# Tuning an antibody Fv against a bacterial dodecin domain

The target is a bacterial dodecin domain-containing protein, and the binder is an antibody Fv made of a VH and a VL chain.

Target sequence: MKDKKKKKSKDEVISAASATESSGSVGSVARVTEIIASSPTSFEDAVAVGVARACKTLQNVTGAWVQDQKVDVADGKITAFRVNLKVTFILND

Starting Fv: VH: QVQLQESGPGLVKPSQTLSLTCSFSGFSLSNIFVGVGWIRQPSGKGLEWLAHIYGTGTIYYNPSLKSRLTISKDTSKNQVSLKITSVTAADTAVYFCARTLLTNPGSTSWGQGTLVTVSS VL: DIQMTQSTSSLSASVGDRVTITCRASQSIDGDLNWYQQKPGKAVKLLIYWANKLQSGVPSRFSGSGSGTDYTLTISSLQQEDFATYFCQQTYSGVYTFGQGTKLEIK

Modelled complex:
């Protein structure tokens, strides 16, 4: 059981990243990709880890929204916090 | 503008608890992508990672030292503390704190280090 | 636990040489590897992150490569200021492990 990225976040990360238009006359195109991330600590950490991992391979990540939240349970205790994320990034063209 | 500074006792007797504080500026642990870690280096030897703590409160410890380590943060004071219990001469080292980023993973800014000597 | 091995502890080279320093992980780390430079009296400096991404402010003569378990740091034309100790570090598991270091010395 390996957790490569242990950072969190919620919908607030998405809104902070998407504010800017460059000079105004040309629209931009974003792509969305889906990832699943987990944390032994919290949903917030799972989001942070998921977004951080996406930034490793994607350029111009501007946000993510949380599609689902789930927990794993063993022996009456939560053992993992899982999030399904849709990560938004801007295509440069 | 990112700065980190370690403070510690300089000299600690064997079996006592070593307490270290990292004071930093230019960033905050309220940022969920930011953490602070501790690394040490015995004289003439390599770097040994000890622990790190992220703004979310998530903590990782070096497994070989975990039973002796406690890391904590004070977000409002921009401080991170490390305690190492039951010290021996093997804990003599220069201790560094460093900023860690998930979105640019690695220790991107380091303090200058503080020497801690364990001696009777 | 992931072990990082730098098989060469010391390497001699001359200014202008192309130098390669290697690092091997005990299991695949998916490019989650950093390179650091340490000089006496100076703060430790991050050179490379994610195996091949150059940190801001680092000269372009430094580059990183590798995948899976095998990684390299290359200095394309060694300068006087590049004589230092170089460490690799994995960040794959959230538990950061350093290699033993490779000291680069004047020949």
């Amino acid at each position: 059981m390996k957790d490569k990225k242990k950072k969190k976040s919620k919908d607030e990360v998405i809104s902070a990243a998407s504010a800017t238009e460059s000079s105004g006359s040309v629209g931009s195109v974003a792509r969305v990709t889906e990832i699943i991330a987990s944390s032994p600590t919290s949903f917030e950490d799972a989001v942070a880890v998921g977004v951080a991992r996406a930034c490793k391979t994607l350029q111009n990540v501007t946000g993510a929204w949380v599609q689902d939240q789930k927990v794993d349970v063993a022996d009456g205790k939560i053992t993992a916090f899982r999030v399904n994320l849709k990560v938004t990034f801007i295509l440069n063209d | 503008q990112v700065q980190l500074q370690e403070s510690g006792p300089g000299l600690v007797k064997p079996s006592q608890t070593l307490s270290l504080t990292c004071s930093f500026s230019g960033f905050s642990l309220s940022n969920i992508f930011v953490g602070v870690g501790w690394i040490r280096q015995p004289s003439g030897k390599g770097l040994e990672w000890l622990a790190h703590i992220y703004g979310t409160g998530t903590i990782y410890y070096n497994p070989s030292l975990k039973s002796r380590l406690t890391i904590s943060k004070d977000t409002s004071k921009n401080q991170v503390s490390l305690k190492i219990t039951s010290v021996t001469a093997a804990d003599t080292a220069v201790y560094f704190c460093a900023r860690t980023l998930l979105t640019n993973p690695g220790s991107t800014s380091w303090g200058q280090g503080t020497l801690v000597t364990v001696s009777s | 636990d992931i072990q990082m091995t730098q098989s060469t502890s010391s390497l001699s080279a001359s200014v202008g040489d192309r130098v390669t320093i290697t690092c091997r992980a005990s299991q695949s780390i998916d490019g989650d590897l950093n390179w650091y430079q340490q000089k006496p009296g100076k703060a430790v400096k991050l050179l490379i992150y994610w195996a091949n991404k150059l940190q801001s402010g680092v000269p372009s003569r430094f580059s990183g490569s590798g995948s899976g378990t095998d990684y390299t740091l290359t200095i394309s034309s060694l300068q006087q200021e590049d004589f230092a100790t170089y460490f690799c570090q994995q960040t794959y598991s959230g538990v950061y492990t350093f290699g033993q270091g490779t000291k680069l010395e004047i020949k």

The site is a helical stretch of the target from Glu44 to Lys56, plus the preceding loop residues Pro40, Thr41 and Ser42. Numbering runs sequentially along each chain and follows no antibody scheme. All structures and outcomes here are computed predictions, with no measured affinities behind them.

Each variant is compared with the parent sequence, meaning the best design so far. The first parent is the starting Fv, which has no reliably predicted placement on the target.

## 1. VH Thr58 and VL Ser93

Introduced into this binder, VH threonine 58 to tyrosine and VL serine 93 to threonine are a predicted setback for binding. The swaps enlarge side chains in CDR-H2 and CDR-L3, but neither design docks convincingly, so contacts cannot explain the result. Both are dropped.

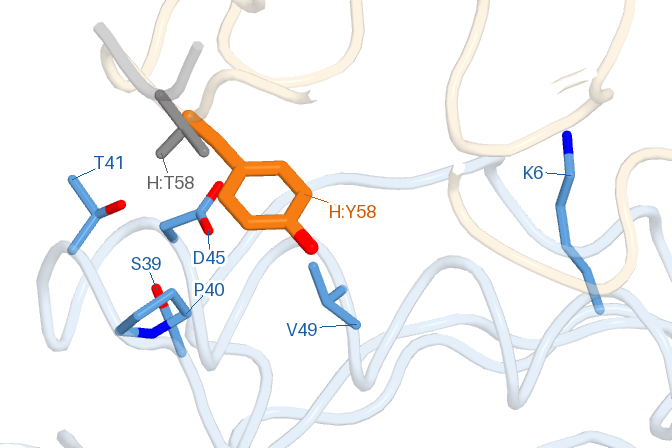
VH threonine 58 to tyrosine, with the old side chain gray, the new one orange, and target residues including Pro40, Thr41 and Asp45 blue. Only one of the repeated predictions is pictured each time, with dashes for its possible hydrogen bonds; the text follows the consensus of the predictions, so the two can differ.

## 2. VH Tyr60 and VL Asp32

Swapping VH tyrosine 60 to proline and VL aspartate 32 to asparagine leaves the modelled hold on the target looser. Proline restricts the CDR-H2 backbone and asparagine removes a CDR-L1 charge, but without a trustworthy complex the cause stays open. The starting Fv remains the parent.

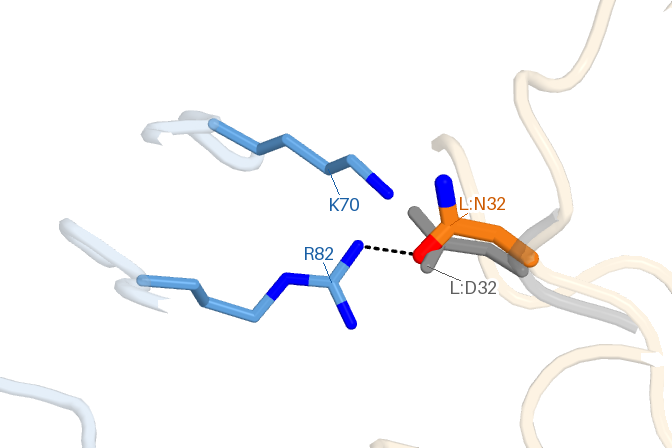
VL aspartate 32 to asparagine, with target Lys70 and Arg82.

## 3. VH Tyr54 and Tyr60

Once VH tyrosine 54 to arginine and VH tyrosine 60 to methionine are introduced, the predicted interaction strengthens greatly. The Fv now has a well-defined placement, in which Arg54 of CDR-H2 forms a salt bridge with target Asp45. VH Met60 makes no consistent target contact.

The charge pair, which tyrosine cannot form, is the likelier explanation, although an indirect contribution from the methionine is possible. Both swaps enter the parent sequence.

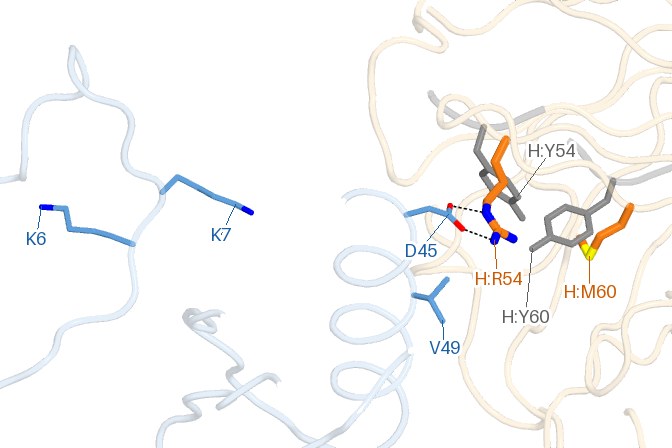
VH tyrosine 54 to arginine and tyrosine 60 to methionine, with target Lys6, Lys7, Asp45 and Val49.

## 4. VH Gly57 and VL Asp30

In the new parent, VH glycine 57 to glutamate and VL aspartate 30 to isoleucine are a setback for predicted binding. VH position 57 only grazes target Thr41, before and after. VL Asp30 makes both a backbone hydrogen bond and a salt bridge with target Lys56, and isoleucine keeps just the hydrogen bond. Losing the acid beside a basic part of the helix plausibly explains the decline, though the glutamate may contribute. Neither swap is kept.

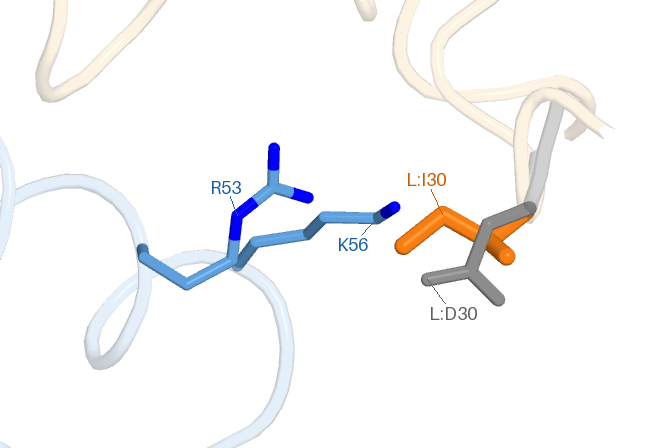
VL aspartate 30 to isoleucine, with target Arg53 and Lys56.

## 5. VH Ile32 and Arg54

Changing VH isoleucine 32 to asparagine and VH arginine 54 to glycine leaves the computed hold far looser. In the parent, Ile32 of CDR-H1 rests against target Glu44 and Ala48, while VH Arg54 pairs with target Asp45. The variant has no dependable placement, probably because it gives up nonpolar packing and a salt bridge at once. The parent stands.

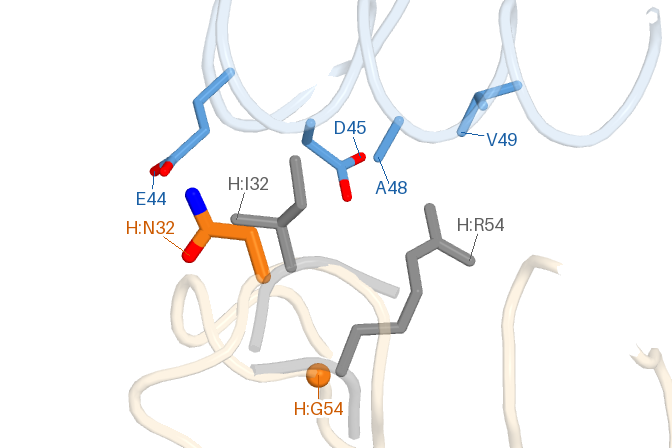
VH isoleucine 32 to asparagine and arginine 54 to glycine, with target Glu44, Asp45, Ala48 and Val49.

## 6. VH Thr56 and VL Asp32

With VH threonine 56 to tyrosine and VL aspartate 32 to asparagine in place, the modelled interaction weakens sharply. The parent's VH Thr56 sits against target Asp45 and hydrogen-bonds to it, and VL Asp32 forms a salt bridge with target Lys56. A tyrosine ring may be too large for the threonine's spot, and asparagine cannot keep the charge pair. The variant's docking is too uncertain to separate these effects, and it is set aside.

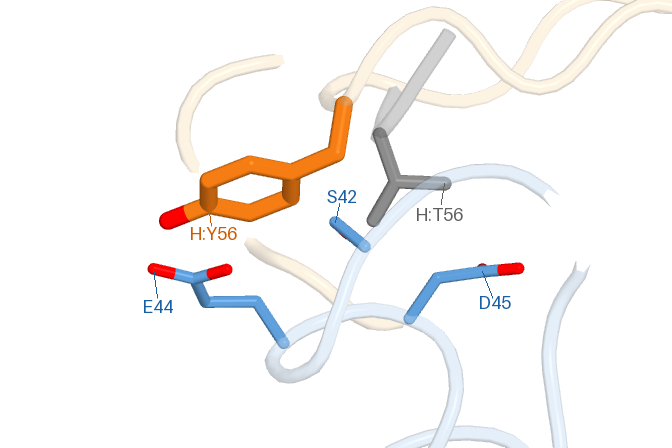
VH threonine 56 to tyrosine, with target Ser42, Glu44 and Asp45.

## 7. VH Gly57 and Leu102

Together, VH glycine 57 to leucine and VH leucine 102 to glycine are a major setback for expected binding. Leu102 in CDR-H3 covers target Ala48 in the parent, whereas VH Gly57 merely brushes target Thr41. An alanine is so short that its partner has to reach in, and glycine cannot, which may be why the Fv no longer settles on the site. Both swaps are discarded.

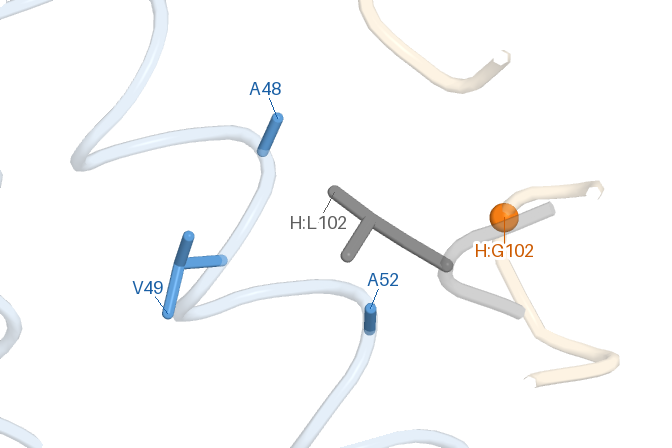
VH leucine 102 to glycine, with target Ala48, Val49 and Ala52.

## 8. VH Ile32 and Leu102

Swapping VH isoleucine 32 to asparagine and VH leucine 102 to isoleucine makes the predicted grip much looser. Both original side chains lie against target Ala48, and the variant has no clear binding position. Asparagine puts a polar amide at a nonpolar contact, while isoleucine shifts a branch point. The first looks more disruptive, but neither is tested alone. The parent is unchanged.

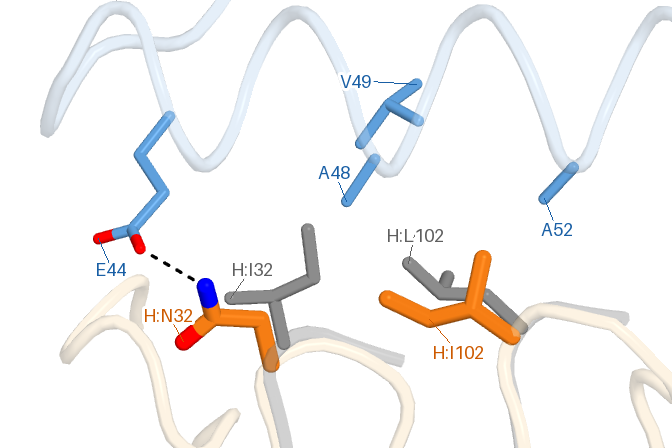
VH leucine 102 to isoleucine and isoleucine 32 to asparagine, with target Glu44, Ala48, Val49 and Ala52.

## 9. VH Arg54 and Thr103

Once VH arginine 54 to phenylalanine and VH threonine 103 to glutamate go in, the computed interaction weakens greatly. Phenylalanine cannot replace the salt bridge to target Asp45, and glutamate brings a charge to where Thr103 of CDR-H3 meets target Ala52. Either could account for the loss of a reliable placement, and neither carries forward.

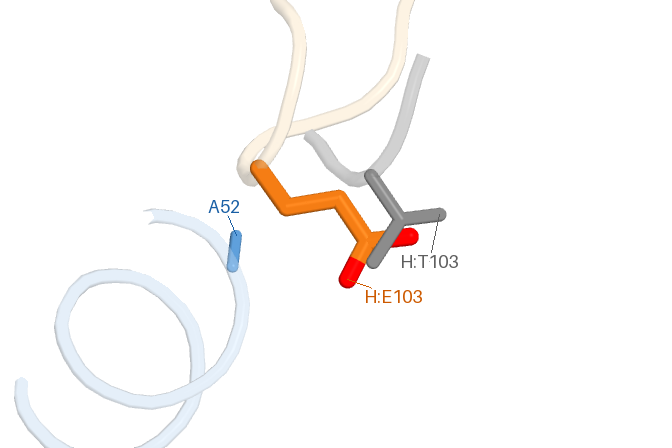
VH threonine 103 to glutamate, with target Ala52.

## 10. VH Thr56 and Leu102

Introduced into the parent sequence, VH threonine 56 to arginine and VH leucine 102 to lysine are a large predicted setback. The parent uses these positions to hydrogen-bond with target Asp45 and to cover target Ala48. Extra positive charge might seem suited to the aspartate, but the variant does not dock convincingly. Long charged side chains probably fit these close contacts poorly, and both are dropped.

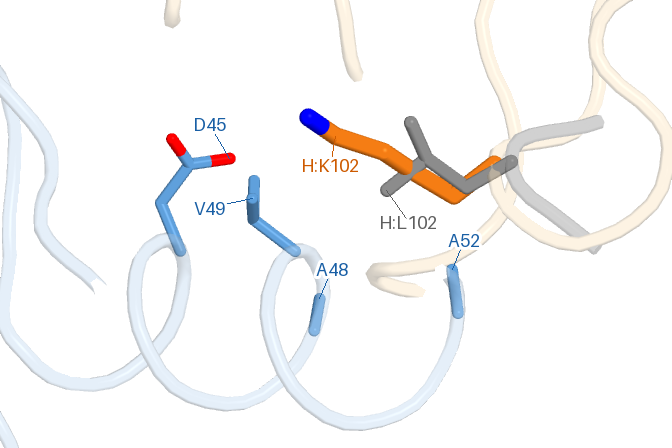
VH leucine 102 to lysine, with target Asp45, Ala48, Val49 and Ala52.

## 11. VH Phe33 and Leu102

Changing VH phenylalanine 33 to leucine and VH leucine 102 to phenylalanine leaves the modelled hold far looser. In the parent, Phe33 of CDR-H1 lies over target Ala48 and Val51, with VH Leu102 also on that alanine. Exchanging them preserves composition, yet the placement becomes uncertain, suggesting that shape matters here as well as hydrophobicity. The parent stays.

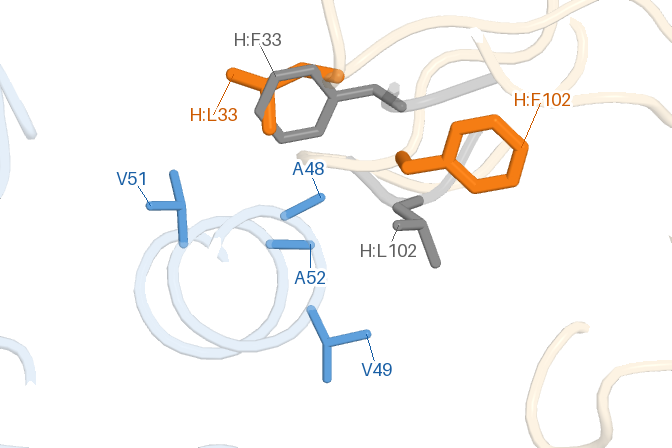
VH phenylalanine 33 to leucine and leucine 102 to phenylalanine, with target Ala48, Val49, Val51 and Ala52.

## 12. VH Arg54 and Thr103

After VH arginine 54 to isoleucine and VH threonine 103 to valine, the predicted interaction is much weaker. Valine is close to threonine in size and could plausibly still meet target Ala52, so suspicion falls on removing the salt bridge to target Asp45. There is no dependable complex to confirm this, and the swaps are not kept.

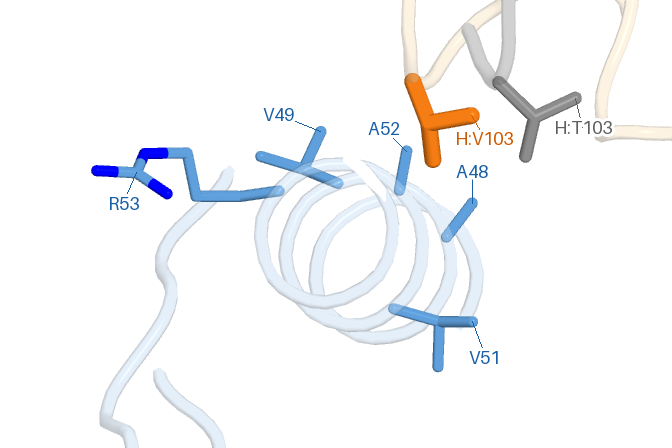
VH threonine 103 to valine, with target residues including Val51, Ala52 and Arg53.

## 13. VH Thr58 and VL Asp32

Introduced together, VH threonine 58 to tyrosine and VL aspartate 32 to tyrosine are an improvement for predicted binding. VH Thr58 hydrogen-bonds to target Thr41 and Asp45, whereas the tyrosine lies against both and reaches Pro40. VL position 32 trades its salt bridge with target Lys56 for packing against that lysine. Elsewhere, VH Leu102 gains contact with target Ala52 and VH Thr103 with target Cys55, while VL Asp30 loses its salt bridge to Lys56.

Broader packing appears to outweigh the lost polar contacts, and both tyrosines join the parent sequence. The same VH swap is part of the unsuccessful variant 1, so its value may depend on the background or the accompanying swap.

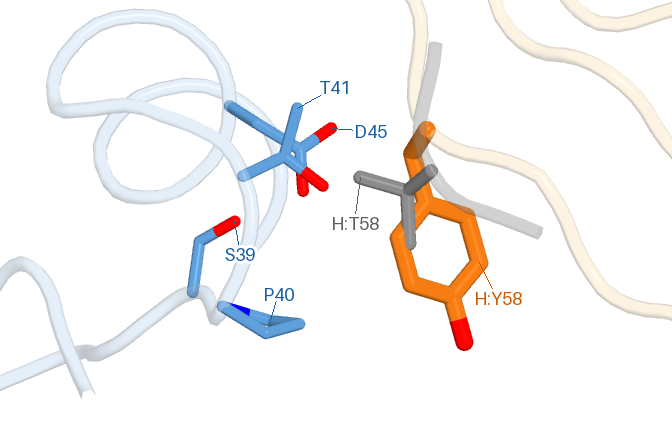
VH threonine 58 to tyrosine, with target Ser39, Pro40, Thr41 and Asp45.

## 14. VH Gly57 and VL Gly31

Swapping VH glycine 57 to asparagine and VL glycine 31 to aspartate leaves the computed hold tighter. Before and after, the VH position only skims target Thr41 and the VL position only skims target Lys56, so direct contacts do not explain the gain. Replacing glycines might steady the loops, or the aspartate might favor the nearby positive charge. Both swaps carry forward.

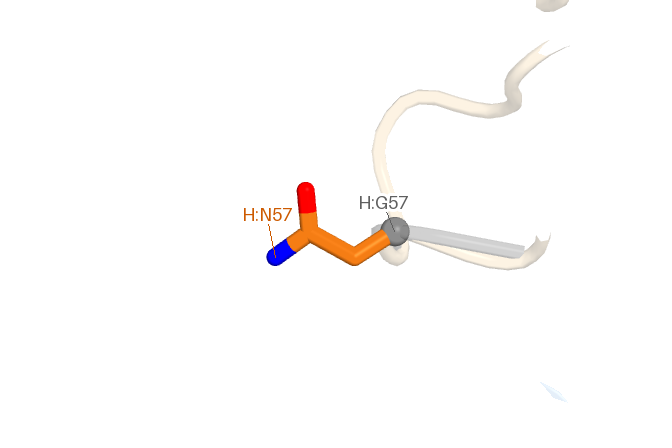
VH glycine 57 to asparagine, with no target residue near enough to be drawn.

## 15. VH Leu102 and VL Tyr32

Once VH leucine 102 to asparagine and VL tyrosine 32 to arginine are introduced, the modelled interaction weakens greatly. The parent's leucine covers target Ala48 and Ala52, and its tyrosine rests against target Lys56. A polar amide over the alanines and a positive charge beside the lysine both look unfavorable, and the Fv loses its clear placement. The parent stands.

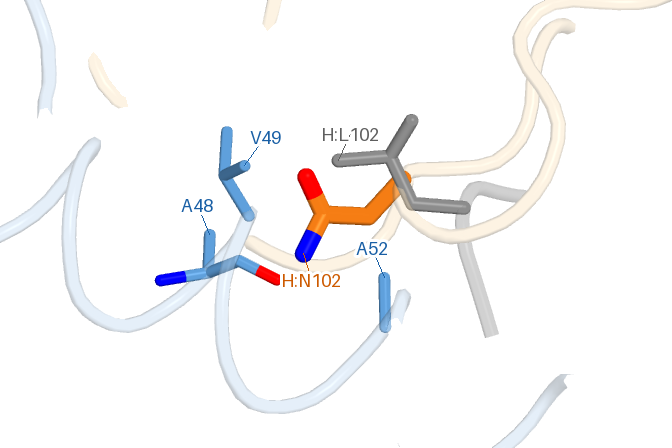
VH leucine 102 to asparagine, with target Ala48, Val49 and Ala52.

## 16. VH Tyr58 and Leu102

In this parent, VH tyrosine 58 to methionine and VH leucine 102 to isoleucine are a setback for predicted binding. Methionine keeps contact with target Thr41 and Asp45 but loses Pro40, while isoleucine still covers target Ala48 and Ala52. The missing contact between ring and proline is the visible candidate, though isoleucine may also fit less well. Neither swap is kept.

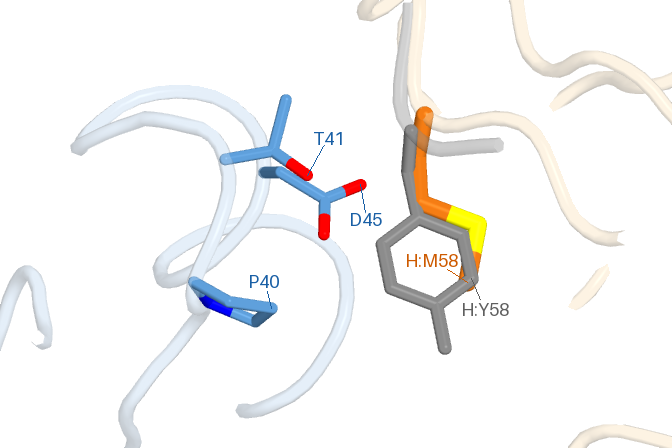
VH tyrosine 58 to methionine, with target Pro40, Thr41 and Asp45.

## What this target wants from a binder

The best design is variant 14, predicted to bind far better than the start. It carries VH Arg54, Asn57, Tyr58 and Met60, plus VL Asp31 and Tyr32.

Final Fv: VH: QVQLQESGPGLVKPSQTLSLTCSFSGFSLSNIFVGVGWIRQPSGKGLEWLAHIRGTNYIMYNPSLKSRLTISKDTSKNQVSLKITSVTAADTAVYFCARTLLTNPGSTSWGQGTLVTVSS VL: DIQMTQSTSSLSASVGDRVTITCRASQSIDDYLNWYQQKPGKAVKLLIYWANKLQSGVPSRFSGSGSGTDYTLTISSLQQEDFATYFCQQTYSGVYTFGQGTKLEIK

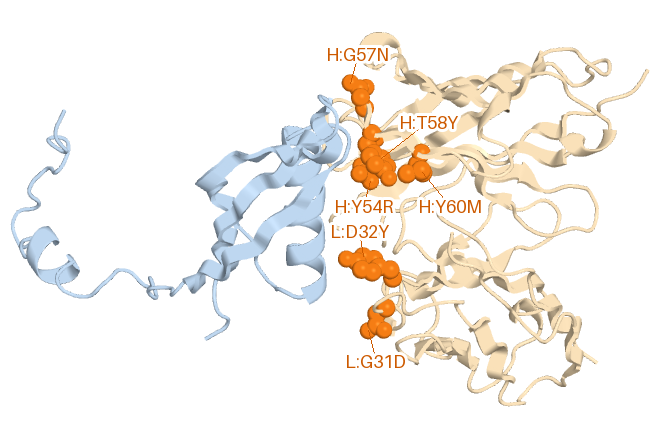
The whole final complex, with the target pale blue, the binder pale orange, and side chains that differ from the start as orange spheres.

At the acidic end of the helix, the predictions favor a positive side chain and a small hydrogen-bonding one against target Asp45, supplied by VH Arg54 and Thr56. Beside them, the aromatic VH Tyr58 extends over target Pro40 and Thr41.

Along the middle, they favor closely fitting, uncharged side chains. VH Ile32, Phe33 and Leu102 surround target Ala48 and reach Glu44, Val51 and Ala52 respectively, while VH Thr103 meets target Ala52 and Cys55.

At the basic end, they favor aromatic rings alongside an acid. VL Tyr32 and Trp50 lie against target Lys56. In the final complex, VL Asp30 makes a backbone hydrogen bond to that lysine and a salt bridge with target Arg53.

The predictions argue against removing VH Arg54 or VL Asp30, putting bulky residues at VH 56, making the packing around target Ala48 polar or very different in size, and placing a positive charge next to target Lys56. Every variant pairs two swaps, so these preferences for single positions remain inferences.